Interviewer: The target is an EthD domain-containing protein from Hypocreales, and the binder is a nanobody, each numbered straight along its chain.
Target sequence: MSYVVTVLYPHREGATFDHKYYLDKHMPLVDRHWKPAGLQKWEIVDFDFSADGKAPQFSVAAVLTWKDEESSKAALAGPGGAEIVGDIVKFSSEQPIIIAGRLAATG
Starting binder sequence, our first reference: QVQLQESGGGLVQAGGSLRLSCAASGSSGGLAFAGWYRQAPGKQREFVAISGLADTYYAGSVKGRFTISRDNAKNTVYLQMNSLEPEDTAVYYCNVFQGFRFYWGQGTQVTVSA

This is the structural model for those sequences.
Amino acid sequence: MSYVVTVLYPHREGATFDHKYYLDKHMPLVDRHWKPAGLQKWEIVDFDFSADGKAPQFSVAAVLTWKDEESSKAALAGPGGAEIVGDIVKFSSEQPIIIAGRLAATG
Amino acid sequence: QVQLQESGGGLVQAGGSLRLSCAASGSSGGLAFAGWYRQAPGKQREFVAISGLADTYYAGSVKGRFTISRDNAKNTVYLQMNSLEPEDTAVYYCNVFQGFRFYWGQGTQVTVSA
Repeated sequence: MSYVVTVLYPHREGATFDHKYYLDKHMPLVDRHWKPAGLQKWEIVDFDFSADGKAPQFSVAAVLTWKDEESSKAALAGPGGAEIVGDIVKFSSEQPIIIAGRLAATG
Repeated sequence: QVQLQESGGGLVQAGGSLRLSCAASGSSGGLAFAGWYRQAPGKQREFVAISGLADTYYAGSVKGRFTISRDNAKNTVYLQMNSLEPEDTAVYYCNVFQGFRFYWGQGTQVTVSA
């Protein structure tokens, strides 16, 4: 059963996010380590809208679809995990919030 | 909630050594990642070293001179800094990942004089 890990970068006054580095450097690093370990796809969302008319609570999300929960946990704890986590400071002033769950349905 | 206490900073002459410690308290489990970052005056915070569950990773500028280690029984991460140079002068910050959240320490000053 597919497992989805969502990585949310908080939006706040003064926060910075380098989109070019993220897509050109960070995500290829993720591909190199985690695609072989069971990462099936990643999708990046740039938030620009909140229904309440205020700035979104998060600026960027990475939606990572894994083969299964076990693969996602092993990959995080496996080779490349330290390098990927250590790279975050290169593109984000904010530490992300991470939530995860089983893919319950698709339409 | 995790609280971090850094120690071991100070003034040292070039070529010297320091050992930084970061003790985590309030944790209900082990640390998944624990690492060190630094910020020199007028510069952006930069990565120094991180210890994951399976491996470690170092910035190129410190590789071979700095060693990260951890004592899981004490929930403490260490940074052994050898062959220190004036460009290593910075505030060093501990950063840990536990319970799906990242925590930062308050920082400890390291000053390396010529």
Every structure and every binding outcome we discuss is computed by a model, not measured in a laboratory.

Interviewer: The first candidate puts leucine in place of Asn95 and leucine in place of Phe100, both in the binder's CDR3. In the reference, Asn95 only grazes the target's Gln95, while Phe100 rests against the target's Ile98. Should I expect the pair to leave binding to the target intact, or change it?

Designer: Change it, much for the worse, in the prediction. The model finds no dependable placement for either leucine, so there are no new contacts to read. Losing the flat aromatic ring at 100 may contribute, but the two substitutions can't be separated. The reference stays.

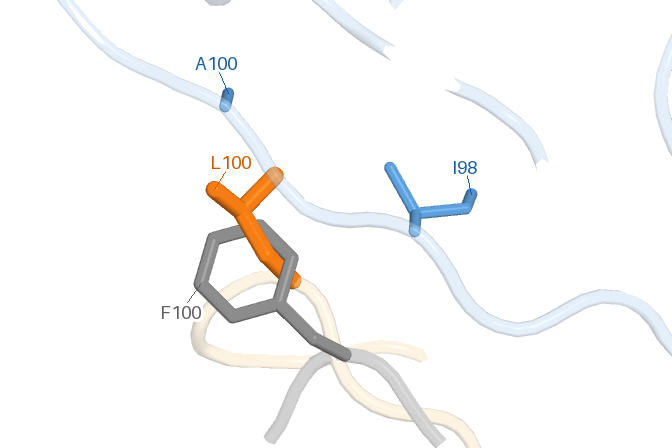
Leucine in place of the binder's Phe100, near the target's Ile98 and Ala100; old side chain gray, new one orange, target residues blue. Only one of the repeated predictions is pictured each time, with dashes for its possible hydrogen bonds; the text follows the consensus of the predictions, so the two can differ.

Interviewer: Next, tyrosine in place of Phe33 in CDR1, with leucine in place of Phe102 in CDR3. Phe33 nestles among the target's Leu76, Gly81, Ala82 and Val85; Phe102 covers Val85, Gln95 and Pro96. Is predicted binding tightened or loosened?

Designer: Loosened, and by a wide margin, according to the prediction. Neither new side chain gets a trustworthy position. Tyrosine brings a polar hydroxyl to a mostly greasy helical surface, and leucine gives up a ring, so either could hurt. The reference is unchanged.

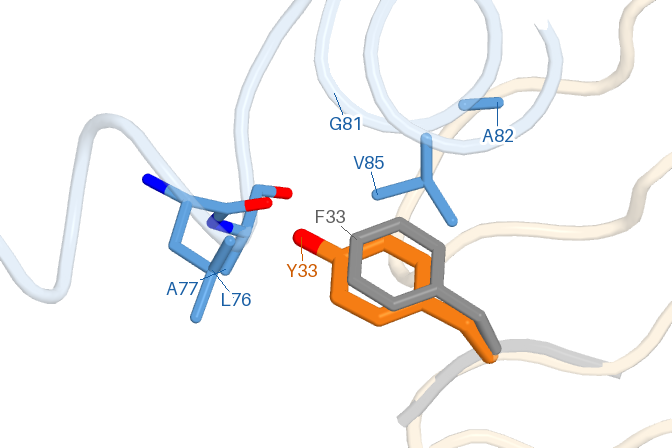
Tyrosine in place of the binder's Phe33, laid onto the reference pose, with the target's Leu76, Ala77, Gly81, Ala82 and Val85.

Interviewer: The same tyrosine in place of Phe33 returns, now with arginine in place of Phe97. In the reference, Phe97 in CDR3 sits against the target's strand residue Ile98. Is this candidate predicted to strengthen or weaken binding?

Designer: Predicted to weaken it, severely. Again the model commits to no pose for the changed residues. A charged arginine is a poor match for an oily neighbor like Ile98, which is a plausible part of the loss, though Tyr33 is there too. The reference holds.

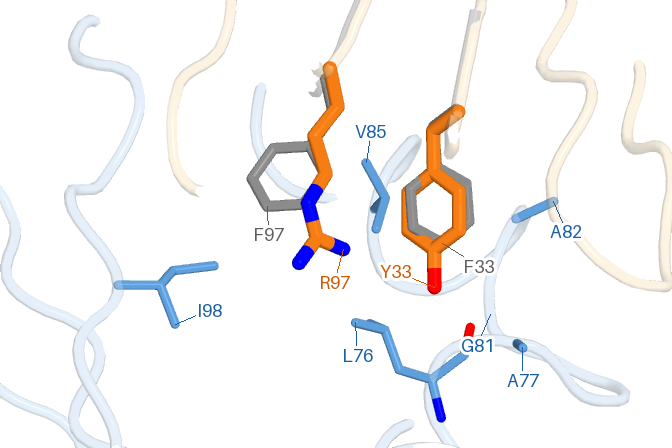
Tyrosine in place of Phe33 and arginine in place of Phe97 on the binder, laid onto the reference pose, with the target's Leu76, Ala77, Gly81, Ala82, Val85 and Ile98.

Interviewer: Now tryptophan in place of Phe33, together with tryptophan in place of Tyr57 in CDR2. Phe33 has the helical contacts we've covered, and Tyr57 lies over the target's Ala82 and Glu83. Does binding stay intact, or change?

Designer: It changes, far for the worse, as modelled. No reliable arrangement emerges for either tryptophan. Both are larger than what they replace, so crowding against the helix is possible, but the contacts can't confirm it. We keep the reference.

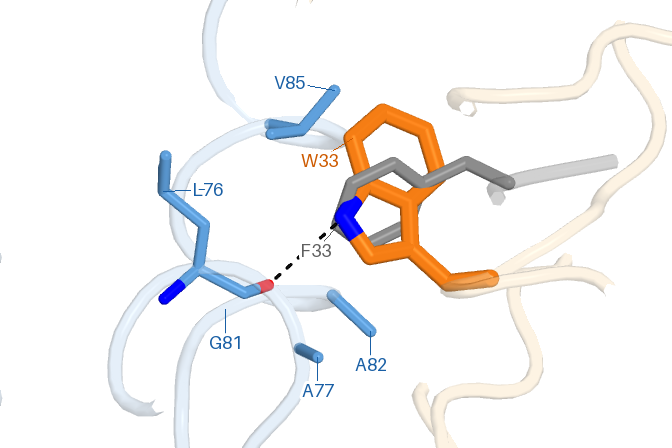
Tryptophan in place of the binder's Phe33, with the target's Leu76, Ala77, Gly81, Ala82 and Val85.

Interviewer: Then leucine in place of Phe33, with glutamine in place of Asp55 in CDR2. The Asp55 side chain hydrogen-bonds to the backbone of the target's Gly80. Tightened or loosened?

Designer: Loosened, the model predicts, though less drastically than in the candidates so far. Neither new residue is placed with confidence. Leucine stays greasy but loses the ring, and glutamine stays polar but loses the negative charge; which matters more is open. The reference remains.

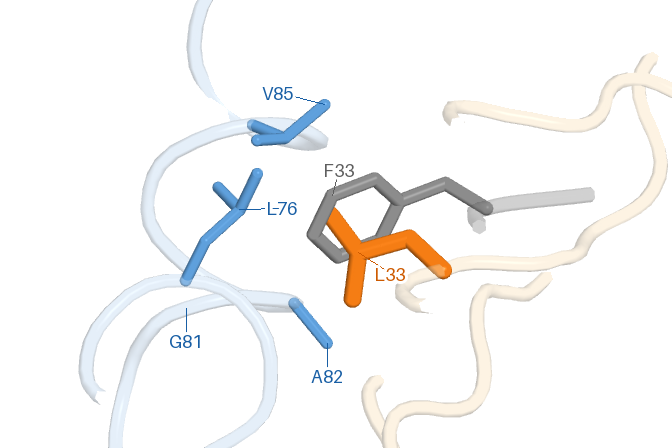
Leucine in place of the binder's Phe33, with the target's Leu76, Gly81, Ala82 and Val85.

Interviewer: Phenylalanine in place of Leu53 comes next, with asparagine in place of Tyr57, both in CDR2. Leu53 touches the target's Ala77, and Tyr57 covers Ala82 and Glu83. Is binding predicted to strengthen or weaken?

Designer: Predicted to weaken greatly. The modelled pose is too uncertain to show what either newcomer touches. One substitution adds bulk while the other removes a ring, so the cause stays unresolved. The reference carries on.

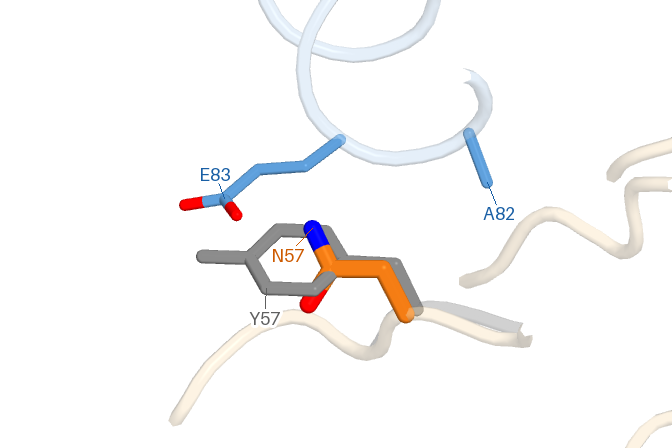
Asparagine in place of the binder's Tyr57, with the target's Ala82 and Glu83.

Interviewer: What about glutamine in place of Ile50 and threonine in place of Ala54, again in CDR2? Ile50 packs among the target's Ala82, Val85 and Gly86; Ala54 meets Gly78. Is binding left intact, or changed?

Designer: Left about intact, by the prediction. The binder shifts on the target. The Gln50 side chain hydrogen-bonds to the backbone of Gly86 and also touches Val89, while Thr54 makes no lasting contact. Phe33 gives up Leu76 and Gly81 but reaches Gly86; Tyr37 leaves Val89 as Phe47 arrives there, and Leu53 reaches Pro79. These gains and losses may roughly cancel. With no clear gain, the reference is kept.

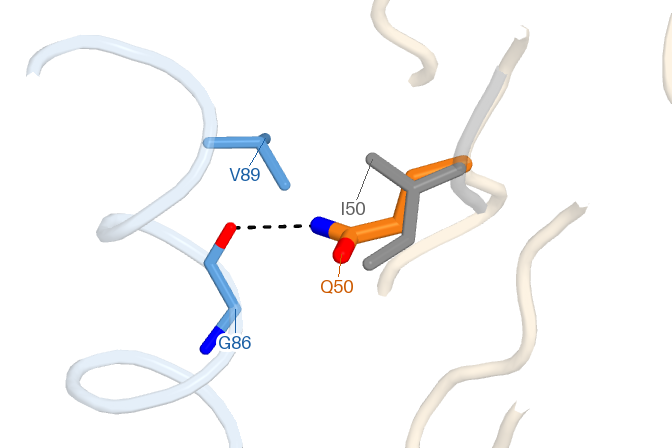
Glutamine in place of the binder's Ile50, with the old binder laid onto the new pose and the target's Gly86 and Val89.

Interviewer: Now arginine in place of Tyr57, with tryptophan in place of Phe97. Tyr57 touches the target's Ala82 and Glu83, and Phe97 touches Ile98. Tightened or loosened?

Designer: Loosened heavily, in the model's estimate. Arginine's positive charge could in principle suit Glu83, yet no dependable pose shows such a pairing. Trp97 is just as poorly placed, so the contacts don't explain the loss. The reference stands.

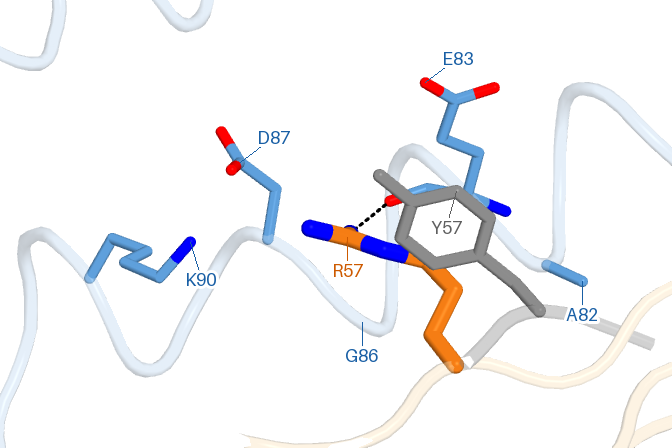
Arginine in place of the binder's Tyr57, with the target's Ala82, Glu83, Gly86, Asp87 and Lys90.

Interviewer: Threonine in place of Gly52 in CDR2, plus glycine in place of Asn95 in CDR3. Both old residues sit at the edge: Gly52 brushes the target's Ala82, and Asn95 brushes Gln95. Stronger or weaker?

Designer: Much weaker, as predicted. Neither replacement has a believable position. Threonine adds bulk where glycine has no side chain, which might disturb the close approach to the helix, but Gly95 shares the blame. There is no change of reference.

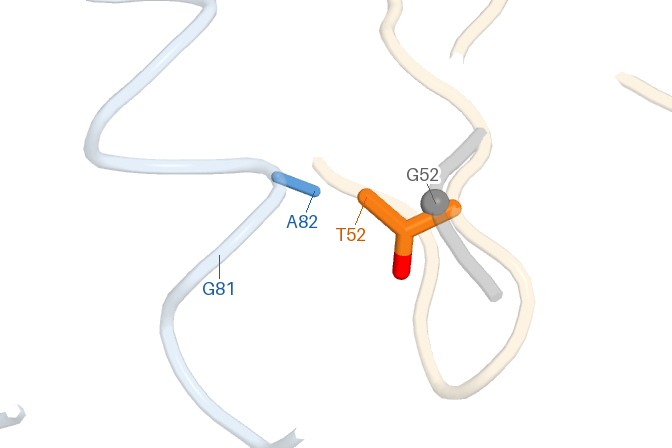
Threonine in place of the binder's Gly52, laid onto the reference pose, with the target's Gly81 and Ala82.

Interviewer: Tryptophan in place of Asp55, and isoleucine in place of its neighbor Thr56. Asp55 holds the hydrogen bond to the backbone of the target's Gly80, and Thr56 lightly meets Ala82. Should I expect a change?

Designer: Yes, a large one for the worse, in the prediction. The model can't settle either side chain. Tryptophan can't replace aspartate's charged, compact group, so losing that hydrogen bond is a reasonable suspect, with Ile56 as a possible accomplice. We stay with the reference.

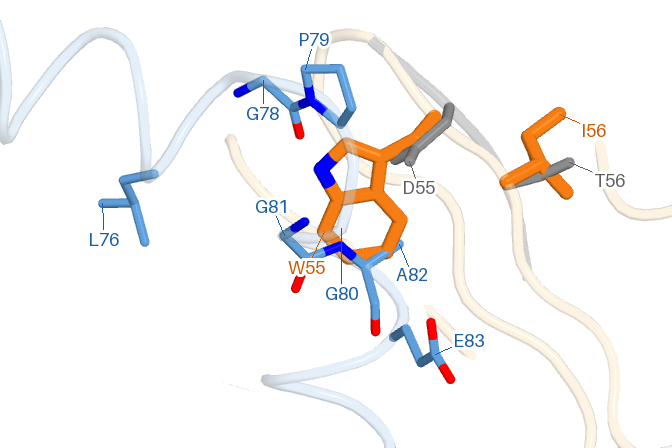
Tryptophan in place of Asp55 and isoleucine in place of Thr56 on the binder, laid onto the reference pose, with the target's Leu76, Gly78, Pro79, Gly80, Gly81, Ala82 and Glu83.

Interviewer: Glutamine in place of Asp55 again, this time with valine in place of Phe97. The old pair supplies the hydrogen bond at Gly80 and the packing on Ile98. Tightened or loosened?

Designer: Loosened by a lot, the model suggests, again without a firm pose. Valine is greasy but much smaller than phenylalanine, so it probably covers less of Ile98. Gln55 also features in another weakened candidate, but never alone. The reference is retained.

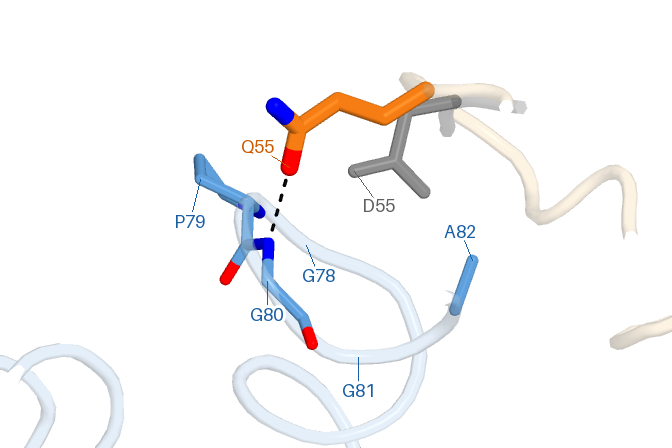
Glutamine in place of the binder's Asp55, with the target's Gly78, Pro79, Gly80, Gly81 and Ala82.

Interviewer: Phenylalanine in place of Leu53 returns, now with glutamate in place of Tyr57. Leu53 sits on the target's Ala77, Tyr57 on Ala82 and Glu83. Is binding predicted to strengthen or weaken?

Designer: Predicted to weaken, plainly rather than drastically. Here the contacts are visible: Phe53 keeps Ala77, while Glu57 keeps Glu83 but not Ala82. Two negative charges now sit close together, a possible cost, though Phe53 may matter as well. The reference is untouched.

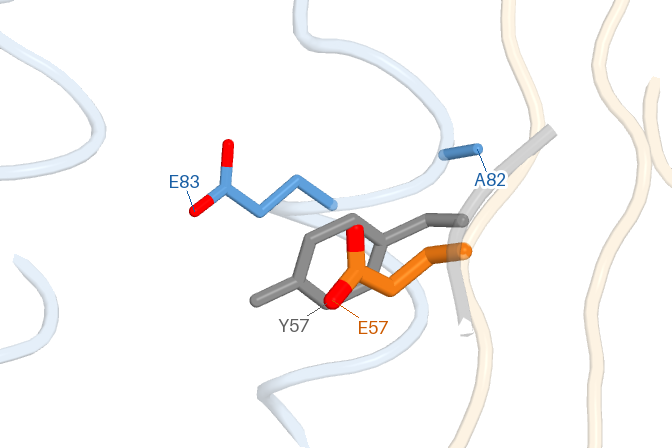
Glutamate in place of the binder's Tyr57, with the target's Ala82 and Glu83.

Interviewer: Leucine in place of Ala54, with alanine in place of Phe100. Ala54 touches the target's loop at Gly78; Phe100 rests on Ile98. Intact, or changed?

Designer: Changed, far for the worse, by prediction, and with no settled pose. Alanine removes nearly all the greasy surface at 100, which likely hurts. Leucine's extra bulk at 54 can't be ruled out. The reference doesn't move.

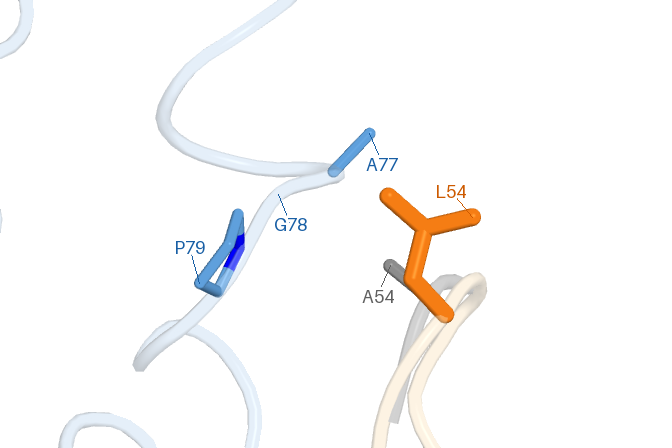
Leucine in place of the binder's Ala54, laid onto the reference pose, with the target's Ala77, Gly78 and Pro79.

Interviewer: Isoleucine in place of Ala32 in CDR1, with tyrosine in place of Phe100. Ala32 has no lasting contact with the target, and Phe100 sits on Ile98. Tightened or loosened?

Designer: Tightened, and strongly, in the prediction. Ile32 now reaches Leu76, and Tyr100 keeps Ile98 while adding Ala100. Nearby, Ala54 gains Pro79, Asp55 gains Ala82 and Phe97 gains Leu76, while Tyr57 lets go of Ala82. More greasy contact is the likely reason, shared between the two. Both substitutions carry forward in a new reference.

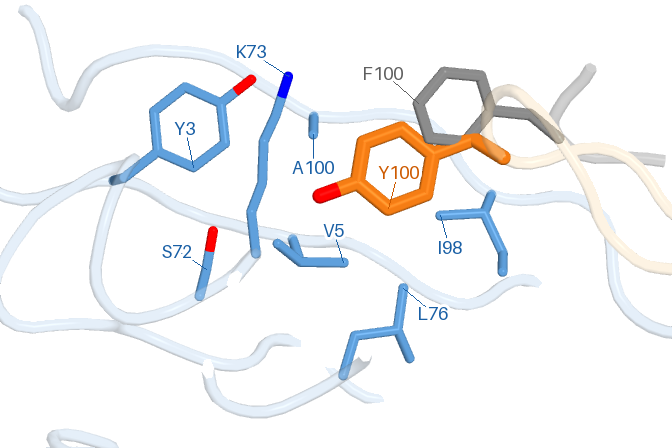
Tyrosine in place of the binder's Phe100, with the target's Tyr3, Val5, Ser72, Lys73, Leu76, Ile98 and Ala100.

Interviewer: On that reference, leucine in place of Phe97 and tryptophan in place of Phe102. Phe97 now touches the target's Leu76 and Ile98; Phe102 covers Val85, Gln95 and Pro96. Stronger or weaker?

Designer: Weaker, as predicted, by a clear step. Trp102 keeps Val85 and Gln95, and its side chain hydrogen-bonds to the backbone of Pro96. Asn95 also gains a hydrogen bond to Gln95, and Tyr57 regains Ala82. But Leu97 barely meets Leu76 and loses Ile98, which may outweigh those gains. The reference keeps Ile32 and Tyr100.

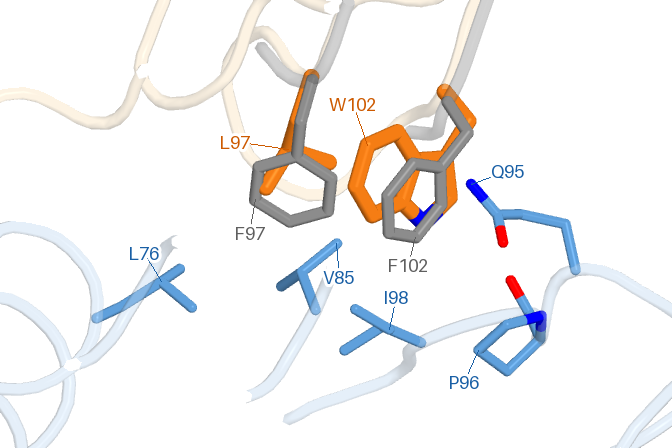
Tryptophan in place of Phe102 and leucine in place of Phe97 on the binder, with the target's Leu76, Val85, Gln95, Pro96 and Ile98.

Interviewer: Lysine in place of Ala54, with asparagine in place of Tyr57. Ala54 touches the target's Gly78 and Pro79, and Tyr57 touches Glu83. Does predicted binding hold, or change?

Designer: It changes for the worse, to a plain degree. Yet Lys54 still meets Gly78 and Pro79, and Asn57 still meets Glu83. The contact pattern doesn't explain the drop. The reference stays put.

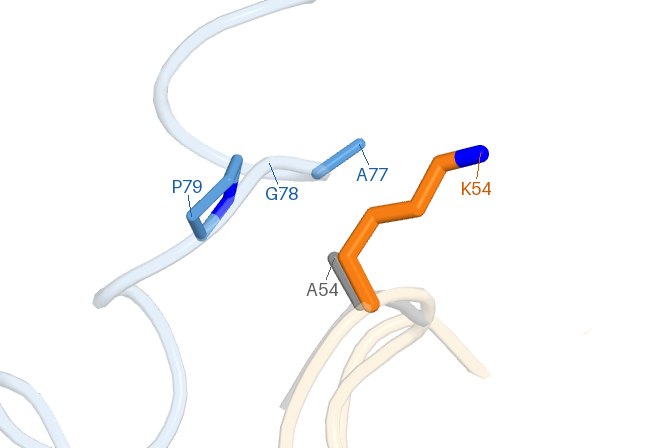
Lysine in place of the binder's Ala54, with the target's Ala77, Gly78 and Pro79.

Interviewer: Histidine in place of Asn95, and leucine in place of Tyr100. Asn95 skims the target's Gln95; Tyr100 lies on Ile98 and Ala100. Tightened or loosened?

Designer: Loosened, clearly, in the model's view. His95 still only skims Gln95. Leu100 holds Ile98 but loses Ala100, and Asp55 picks up Pro79. The smaller, ringless side chain at 100 is a likely contributor, though His95 isn't cleared. The reference is the same.

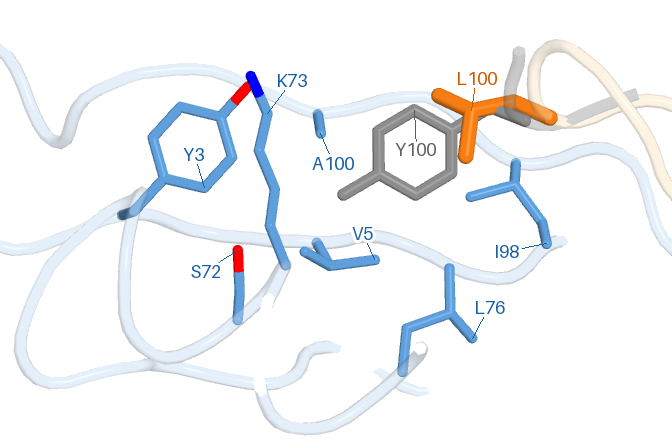
Leucine in place of the binder's Tyr100, with the target's Tyr3, Val5, Ser72, Lys73, Leu76, Ile98 and Ala100.

Interviewer: Phenylalanine in place of Tyr57, with tyrosine in place of Phe97. Tyr57 sits by the target's Glu83, and Phe97 spans Leu76 and Ile98. Stronger or weaker?

Designer: Weaker, by a plain margin, in the prediction. Phe57 keeps Glu83, but Tyr97 keeps only Ile98 and drops Leu76. Asn95 gains a hydrogen bond to Gln95. The lost greasy contact at Leu76 may count for more, although Phe57 clouds the picture. The reference persists.

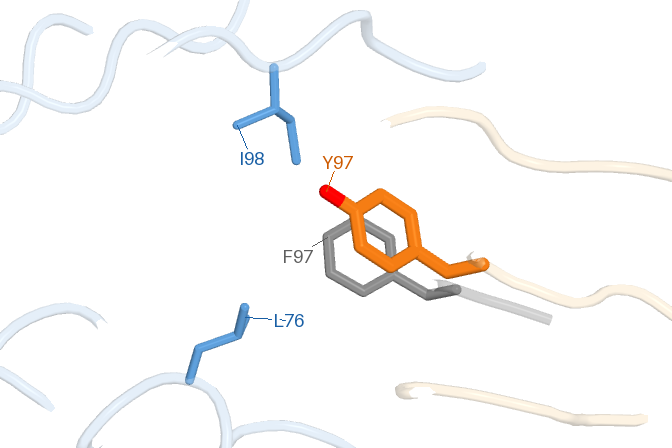
Tyrosine in place of the binder's Phe97, with the target's Leu76 and Ile98.

Interviewer: Isoleucine in place of Gly30 in CDR1, with aspartate in place of Tyr57. Gly30 has no lasting contact, and Tyr57 touches the target's Glu83. Should I expect binding to stay intact, or change?

Designer: Change, for the better, by a plain step in the prediction. Ile30 still makes no steady contact, and Asp57 stays against Glu83 despite the matching charge. The neighboring Asp55 side chain gains a hydrogen bond to the backbone of Glu83, which may help offset that repulsion. The split between the two substitutions is unknown. Both join Ile32 and Tyr100 in the reference.

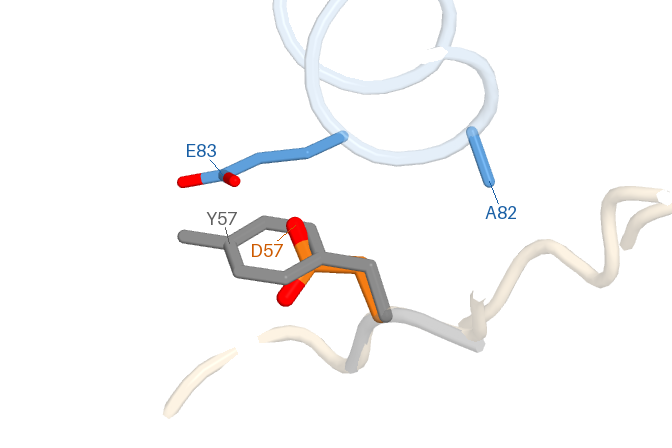
Aspartate in place of the binder's Tyr57, with the target's Ala82 and Glu83.

Interviewer: That is the last candidate. Which design is best overall?

Designer: This last reference, with Ile30, Ile32, Asp57 and Tyr100. It is predicted to bind far better than the start, with a confident modelled interface; whether it really binds is unknown.
Final binder sequence: QVQLQESGGGLVQAGGSLRLSCAASGSSGILIFAGWYRQAPGKQREFVAISGLADTDYAGSVKGRFTISRDNAKNTVYLQMNSLEPEDTAVYYCNVFQGYRFYWGQGTQVTVSA

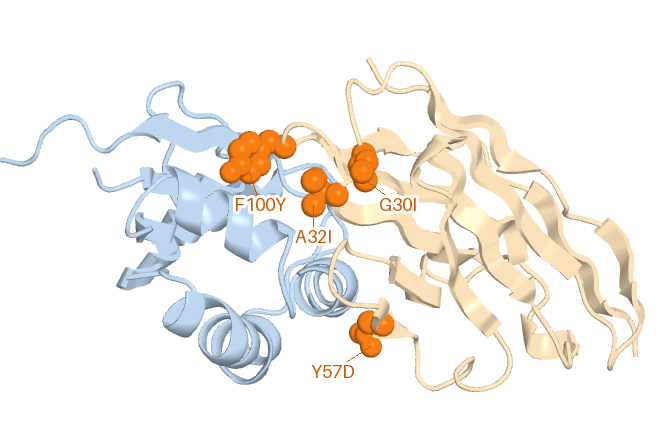
The whole final complex, target pale blue and binder pale orange, with the side chains that differ from the start as orange spheres.

Interviewer: So what does this target want from a binder?

Designer: The predictions favor a greasy, aromatic face against the target's helices and the strand beside them. Phe33 covers Leu76, Gly81, Ala82 and Val85, and Phe97 bridges Leu76 and Ile98. Every replacement at either position sits in a weakened candidate, other aromatics included, so phenylalanine looks like the safe choice, though each came with a partner. Position 100 favors an aromatic ring, with tyrosine in the improved pair; leucine and alanine appear only in weakened ones. Phe102 is also best kept, and Ile32 is a promising addition against Leu76.

Around the loop and the start of the next helix, the need is different. Asp55 suits the exposed backbone at Gly80, Ala82 and Glu83, and glutamine or tryptophan there goes with weaker predictions. Small Ala54 fits beside Gly78 and Pro79; leucine and lysine coincide with losses, while threonine, paired with Gln50, is roughly neutral. Leu53 is better left alone than enlarged to phenylalanine.

Position 57 resists a simple charge rule: aspartate belongs to an improved pair, glutamate to a weakened one. Asn95 is worth keeping for its possible hydrogen bond to Gln95. What to avoid, then, is trimming or charging the aromatic patch, or giving up Asp55. Since substitutions always came in pairs, testing them singly would be the way to firm up these lessons.